# Swapping side chains on a nanobody against a P-II protein

The target is a nitrogen regulatory protein of the P-II family, from Eubacteriales.

Target sequence: MIHDDVPSCLEFLTIIAGRKLKASLIESLSAEGGRLITVMYGKGSVKTDYLRDMFGLVPEENKVVITCLLPCKKVDTVMDMLVSKFHFDKPNTGIAFTVPINITF

Starting nanobody, numbered sequentially along the chain: EVQLVESGGGVVQPGGSLRLSCVASRITIKYRIMAWYRQTPGNQRDWLATILFYGNANYADSVKGRFTVSRDNAKNTVYLQMNSLRPEDTALYYCRDPVLDYWGQGTLVTVSS

Predicted starting complex, target first:
């Protein structure tokens, strides 16, 4: 056992949204216990119809990709908050998904 | 190992309907992006539909209005409801997790002309 085999269950959350939401997303994720919050900046140079059509993203010049680690028990709360506070269930607002971390041991 | 297993393919008359299923194992699909593709011989796989975590879906123009993607989180299953089928819909249909790049083995749909 290496060491930091984190609590028994973690999920890796990825969010793609407009840059104007960056500060409020980070604040909300931190308040819910998000760890290792990472931010990447992108422009609306996502040029392929494949990403736009597949994910339903409106071409925006200024996007942010935010990632963080969440305890599994916090995932439902955070994903619900993305809907209730940031309206991710509406078209053209943003996308989010989680990936389990525990797949590599 | 993670597996995606498609089923529900078969032979159907033009104008008919089929519902494909994709059962995932060893991965929970609830908050994941899932997608359907199809492939005819000699061609690359074509994207058909994507479902996002709250059930929002996007469709290729060729199937918009005829196909509906949905998800049952309790069964860890993604569905593709195909209506008003045409002979050109004949293909091998694949379920995919595009983030982790897992693919199923495909299920064959034949629409007899």
């Amino acid at each position: 056992m290496i060491h930091d085999d984190v609590p028994s269950c973690l999920e890796f959350l990825t969010i793609i949204a407009g840059r104007k939401l960056k500060a409020s997303l980070i604040e909300s994720l931190s308040a819910e216990g998000g760890r290792l919050i990472t931010v990447m900046y992108g422009k609306g140079s996502v040029k392929t119809d494949y990403l736009r059509d597949m994910f339903g993203l409106v071409p925006e010049e200024n996007k942010v990709v935010i990632t963080c680690l969440l305890p599994c028990k916090k995932v439902d709360t955070v994903m619900d908050m993305l809907v209730s506070k940031f309206h991710f269930d509406k078209p053209n607002t943003g996308i989010a998904f989680t990936v389990p971390i525990n797949i590599t041991f | 190992e993670v597996q995606l297993v498609e089923s529900g393919g078969g032979v159907v008359q033009p104008g008919g309907s089929l519902r494909l299923s994709c059962v995932a194992s060893r991965i929970t699909i609830k908050y994941r992006i899932m997608a359907w593709y199809r492939q005819t011989p000699g061609n690359q796989r074509d994207w058909l539909a994507t479902i996002l975590f709250y059930g929002n879906a996007n469709y290729a123009d060729s199937v918009k209005g005829r196909f509906t993607v949905s998800r049952d989180n309790a069964k860890n299953t993604v569905y593709l409801q195909m209506n008003s089928l045409r002979p050109e819909d004949t293909a091998l249909y694949y379920c995919r997790d595009p983030v982790l790049d897992y693919w199923g083995q495909g299920t064959l749909v034949t629409v007899s002309s």

All structures and changes in binding described here are computed predictions, not measurements.

## CDR1 and CDR2

In CDR1, the binder's Tyr31 rests against the target's Val75, Asp76, Met79 and Thr98, hydrogen bonding to Asp76 and, backbone to backbone, to Thr98. The binder's Arg32 also bonds to that threonine's backbone. What do Tyr31 to Arg and Arg32 to Phe together do to binding? They are predicted to impair it severely. No reliable bound arrangement emerges, so neither swap can be blamed individually.

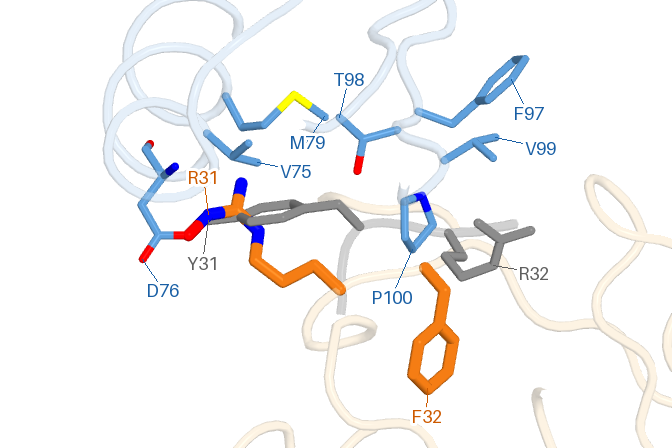
Tyr31 to Arg and Arg32 to Phe near the target's Asp76, Met79 and Thr98, with old side chains gray, new ones orange and target residues blue. Each close-up shows one of several predicted models, with close polar atoms joined by dashes; only those that persist from model to model count as bonds in the text.

The binder's Asn56, in CDR2, hydrogen bonds to the backbone of the target's Asp89. Is Asn56 to Gly bad news for binding? No, the prediction is about neutral. Glycine makes no lasting contact, while the binder's Phe53 picks up the target's Leu82 and Phe88. The hydrogen bond seems dispensable, and the starting design remains the template, the best so far on which each step builds.

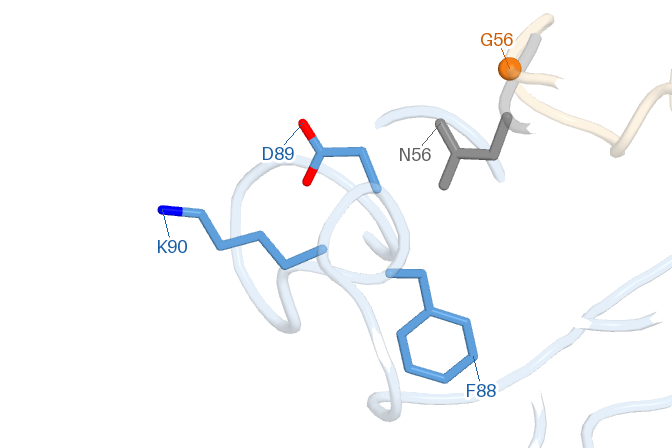
Asn56 to Gly beside the target's Phe88, Asp89 and Lys90.

Also in CDR2, Thr50 touches the target's Met54 and bonds to its backbone, while Phe53 lies against the target's Met79, Val83 and Ala96. Would Thr50 to Arg with Phe53 to Tyr hurt the binder's grip? Yes, the pair is expected to weaken it. Arg50 shifts its contact and bond to the target's Phe55, Tyr53 keeps only Met79, and the binder's framework Trp47 loses Met54. Added bulk and polarity may suit these greasy surfaces poorly, though either swap could be responsible.

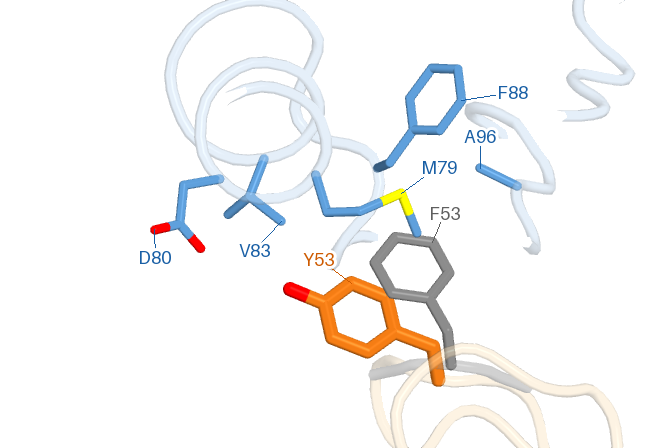
Phe53 to Tyr near the target's Met79, Val83 and Ala96.

## The target's phenylalanines and neighboring loop

The binder's Val99, in CDR3, touches the target's Phe97. Could Val99 to Phe give a tighter hold? Yes, the modelled hold is tighter, and this becomes the template. The ring reaches both Phe55 and Phe97 on the target, and the binder's Ile33, Thr50 and Asn58 gain contacts with Ile95, Phe55 and Met54, respectively. Better nonpolar packing probably outweighs the loss of the binder's Arg32 hydrogen bond and Leu100 contact.

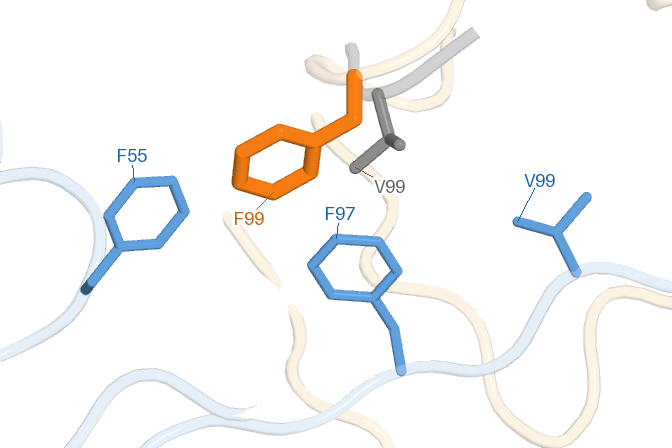
The binder's Val99 to Phe near the target's Phe55 and Phe97.

In this template, CDR2's Tyr54 touches the target's Val83, and Asn56 still bonds to the backbone of Asp89. How does binding respond to Tyr54 to Thr plus Asn56 to Arg? It is predicted to improve, and both swaps are carried forward. Thr54 settles against the target's Phe88 and Asp89. Arg56 lies along the target's Asp89, Lys90 and Pro91, bonding to the backbones of Phe88, Lys90 and Gly94. Either could improve the fit to this loop, and this step alone cannot separate them.

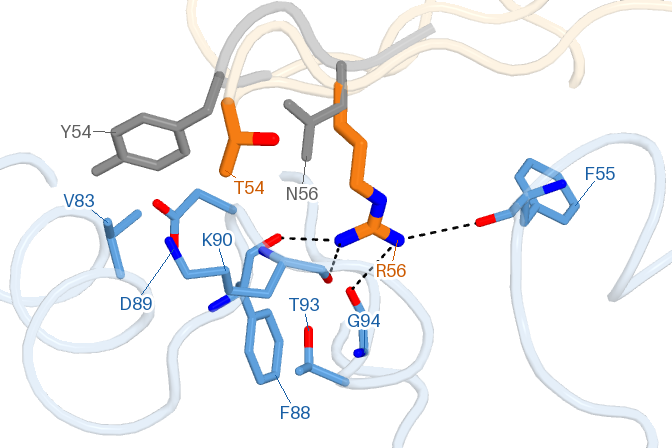
Tyr54 to Thr and Asn56 to Arg near the target's Phe88, Asp89, Lys90 and Gly94.

## The nonpolar middle of the interface

The binder's Ile33, in CDR1, sits against the target's Phe55 and Phe97. Does Ile33 to Thr spell trouble? Yes, predicted binding suffers, so isoleucine stays. Threonine keeps Phe55 but loses Phe97, probably because a smaller, more polar side chain bridges the two rings poorly.

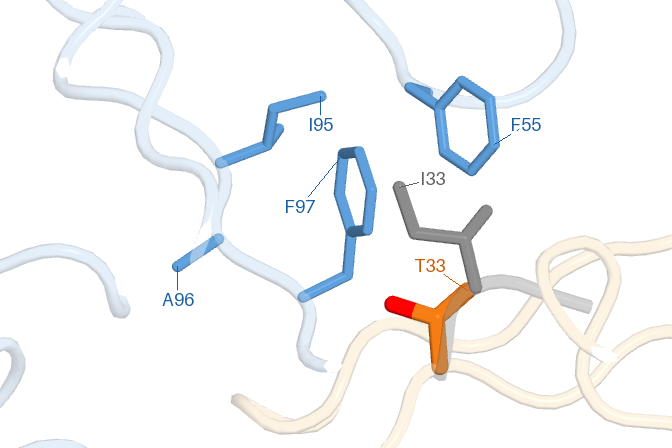
Ile33 to Thr near the target's Phe55 and Phe97.

The binder's Phe53 spans Met79 and Val83 on a target helix and Ala96 on a strand. Would Phe53 to Val loosen the grip? Yes, the computed grip weakens. Valine keeps Met79 and finds the target's Phe97, but gives up Val83 and Ala96. It is nonpolar, yet seems too small to fill the space.

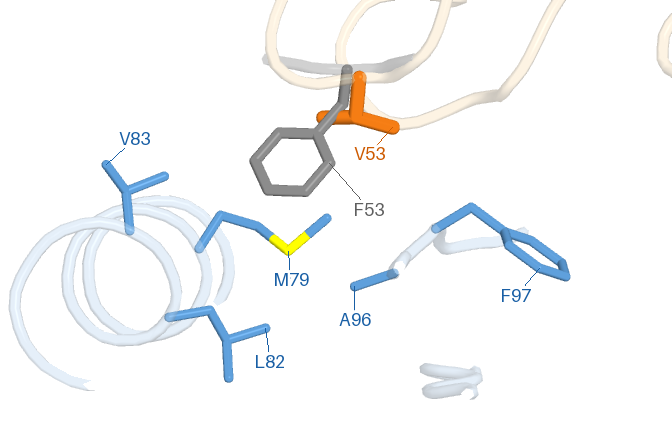
Phe53 to Val among the target's Met79, Val83, Ala96 and Phe97.

With the ring back against those three target residues, could Phe53 to Leu tighten the hold? No, the predicted hold is far looser. Leucine retains Met79 and Ala96 but misses Val83. The binder's Thr54 also loses the target's Phe88, while Arg32 gains Pro100. The ring's flat shape and reach may matter, although the contacts do not explain why leucine fares worse than valine.

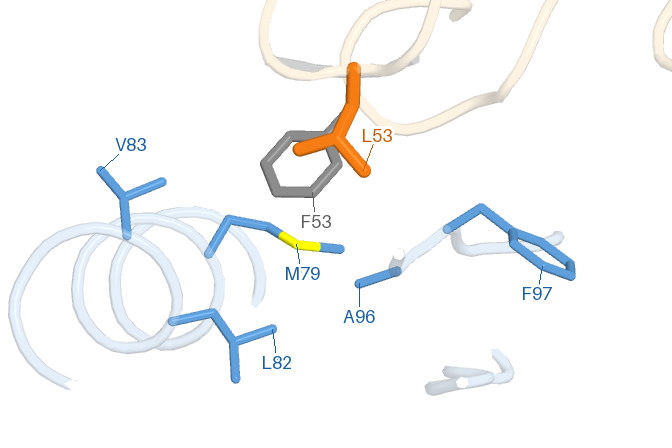
Phe53 to Leu among the target's Met79, Val83 and Ala96.

## Around the target's Asp89 and Asp76

The binder's Arg56 runs along the target's loop, bonding to the backbones of Phe88, Lys90 and Gly94. What happens with Arg56 to Asn, the starting residue? Predicted binding hardly moves, and the template keeps arginine. Asparagine offers only its old bond to the backbone of Asp89. Since Thr54 is still present, the earlier paired gain probably comes mainly from Tyr54 to Thr.

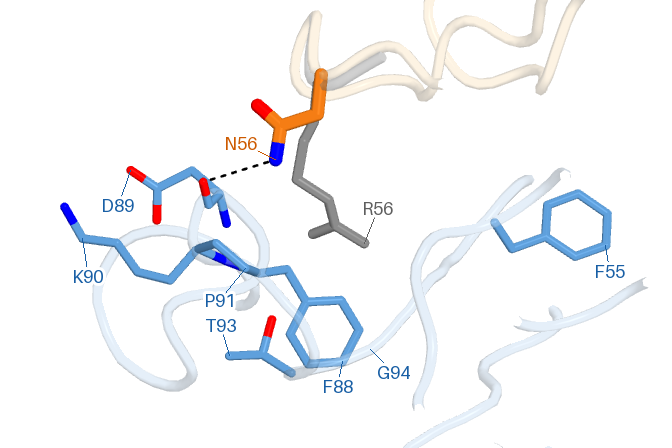
Arg56 to Asn along the target's loop from Phe88 to Gly94.

The binder's Tyr31 covers the target's Val75, Met79 and Thr98 and hydrogen bonds to Asp76. Is Tyr31 to Asp bad for binding? Yes, modelled binding falls steeply. Aspartate keeps Met79 and Thr98, backbone bond included, but loses Val75 and puts a negative charge near Asp76. Elsewhere, the binder's Thr50 loses the target's Phe55 and Arg32 gains Pro100. Repulsion likely compounds the loss of the ring.

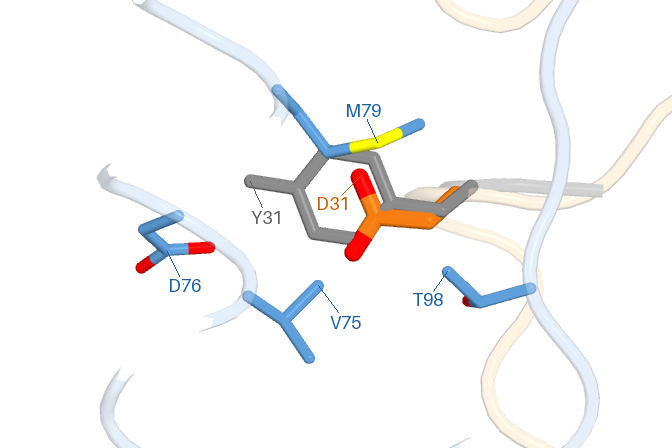
Tyr31 to Asp near the target's Val75, Asp76, Met79 and Thr98.

Starting again from the tyrosine and those same contacts, would the uncharged swap Tyr31 to Gln hurt the grip? Yes, it too is predicted to weaken binding greatly. Yet glutamine keeps both hydrogen bonds and still touches the target's Val75, Met79 and Thr98, while the binder's Phe53 gains Phe88. The contacts hardly account for such a drop. The broad aromatic face, missing from both replacements, may be what counts.

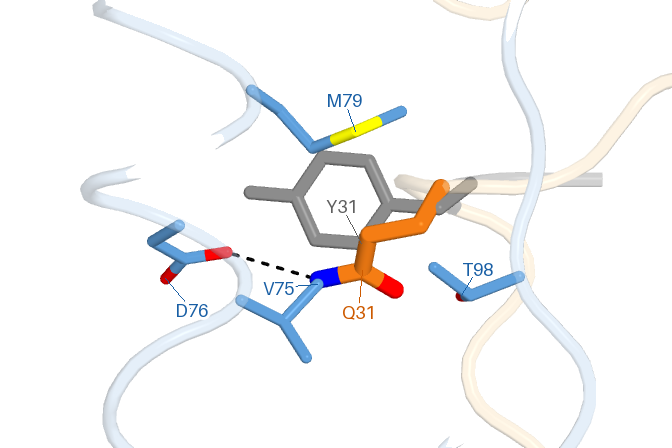
Tyr31 to Gln near the target's Val75, Asp76, Met79 and Thr98.

The binder's Arg56 adds contacts with the target's Asp89, Lys90 and Pro91 to its backbone bonds. Could Arg56 to Ile hold on more tightly? No, the expected hold stays similar, and arginine remains. Isoleucine leans on Asp89 and Lys90 without any hydrogen bond. This position appears to tolerate very different chemistry.

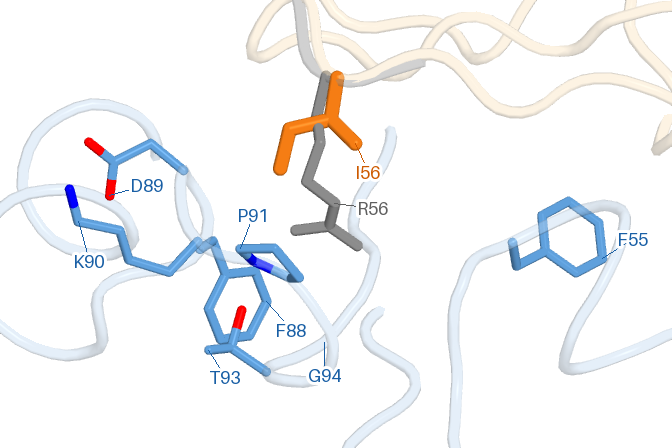
Arg56 to Ile beside the target's Asp89, Lys90 and Pro91.

## Around the target's Met79 and Phe55

Back where the binder's Phe53 meets the target's Met79, Val83 and Ala96, what does Phe53 to Ile do? It sharply impairs predicted binding. Like leucine, isoleucine keeps Met79 and Ala96 but misses Val83. The binder's Thr54 and Arg56 lose the target's Phe88 and Pro91, respectively, while Arg32 gains Pro100. A branched side chain again seems a poor substitute for the ring.

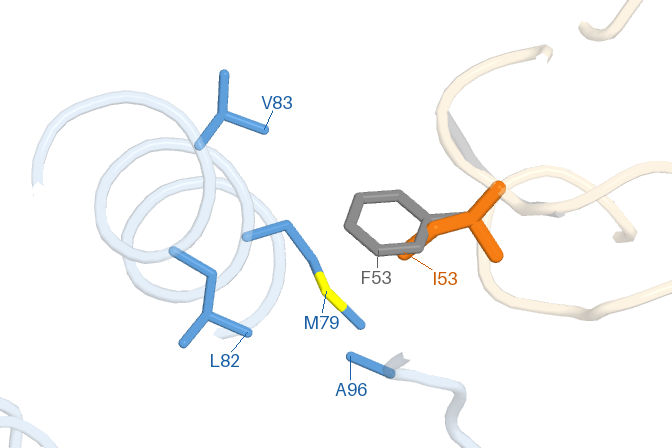
Phe53 to Ile among the target's Met79, Val83 and Ala96.

The binder's Ile33 touches the target's Phe55 and Phe97, while Phe53 covers the adjoining patch around Met79. Is Ile33 to Ser with Phe53 to Gly bad news? Yes, predicted binding suffers badly, and no dependable complex emerges. Stripping two nonpolar side chains probably hollows out the interface, though their shares cannot be separated.

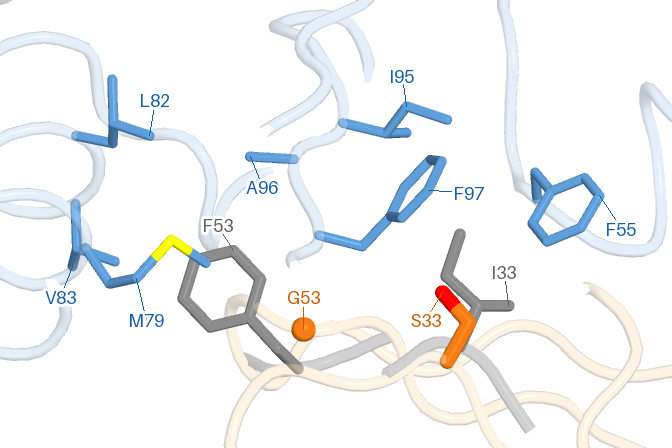
Ile33 to Ser and Phe53 to Gly near the target's Phe55, Met79, Val83 and Phe97.

In CDR3, the binder's Pro98 touches the target's Met54. Would Pro98 to Phe harm the grip? No, it is predicted to improve it, giving a new template. Phe98 contacts both Met54 and the target's Phe55, and the binder's Phe99 gains Ile95. The larger ring likely buries more nonpolar surface, and removing proline may also let CDR3 settle differently.

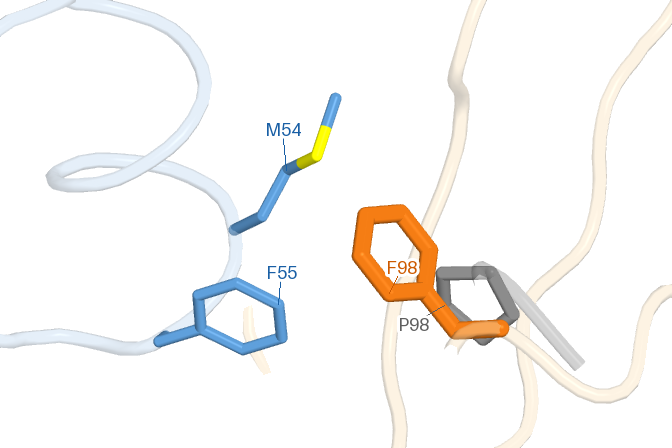
Pro98 to Phe beside the target's Met54 and Phe55.

The binder's Phe99 now rests on the target's Phe55, Ile95 and Phe97. Could Phe99 to Tyr tighten the hold? No, the computed hold is about the same, so phenylalanine stays. Tyrosine keeps Phe97 but trades the other two for the target's Val99, which the binder's Arg32 gains and Leu100 loses. The binder's Phe98 also exchanges Met54 for Phe97. These rearrangements seem roughly to cancel.

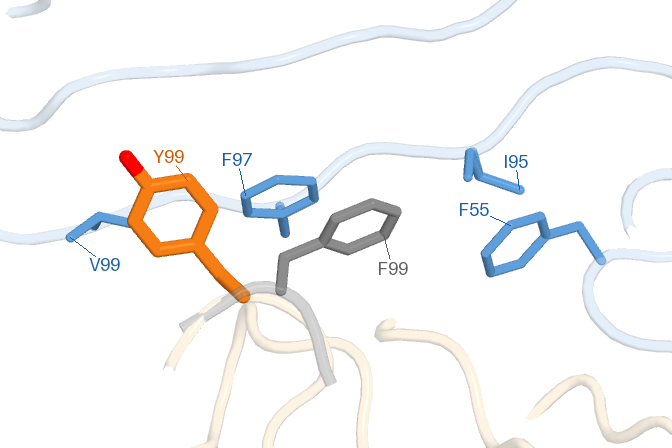
Phe99 to Tyr near the target's Phe55, Ile95, Phe97 and Val99.

## What this target wants

The best design carries Tyr54 to Thr, Asn56 to Arg, Pro98 to Phe and Val99 to Phe. It is predicted to bind far better than the start, with a confidently modelled interface.

Final sequence: EVQLVESGGGVVQPGGSLRLSCVASRITIKYRIMAWYRQTPGNQRDWLATILFTGRANYADSVKGRFTVSRDNAKNTVYLQMNSLRPEDTALYYCRDFFLDYWGQGTLVTVSS

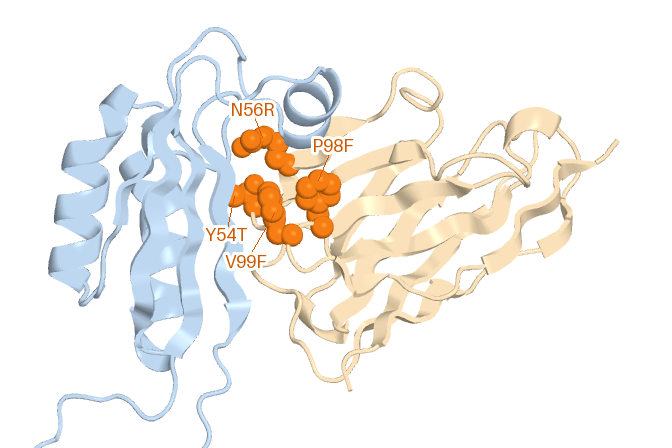
The final complex, with the target pale blue, the binder pale orange and side chains that differ from the start as orange spheres.

The predictions favor broad nonpolar coverage. The binder wants aromatic rings at 98 and 99, with Ile33 alongside, over the target's Met54, Phe55, Ile95 and Phe97; position 99 accepts phenylalanine or tyrosine. It also wants Phe53 spanning the target's Met79, Val83 and Ala96, and Tyr31 covering Val75 and Met79 while bonding to Asp76. Beside the target's Phe88 and Asp89, threonine appears preferable to tyrosine at binder position 54, while position 56 is permissive.

The predictions discourage branched aliphatic side chains at binder position 53, a smaller polar one at 33, and giving up the ring at 31, whether for an amide or for an acid facing the target's Asp76.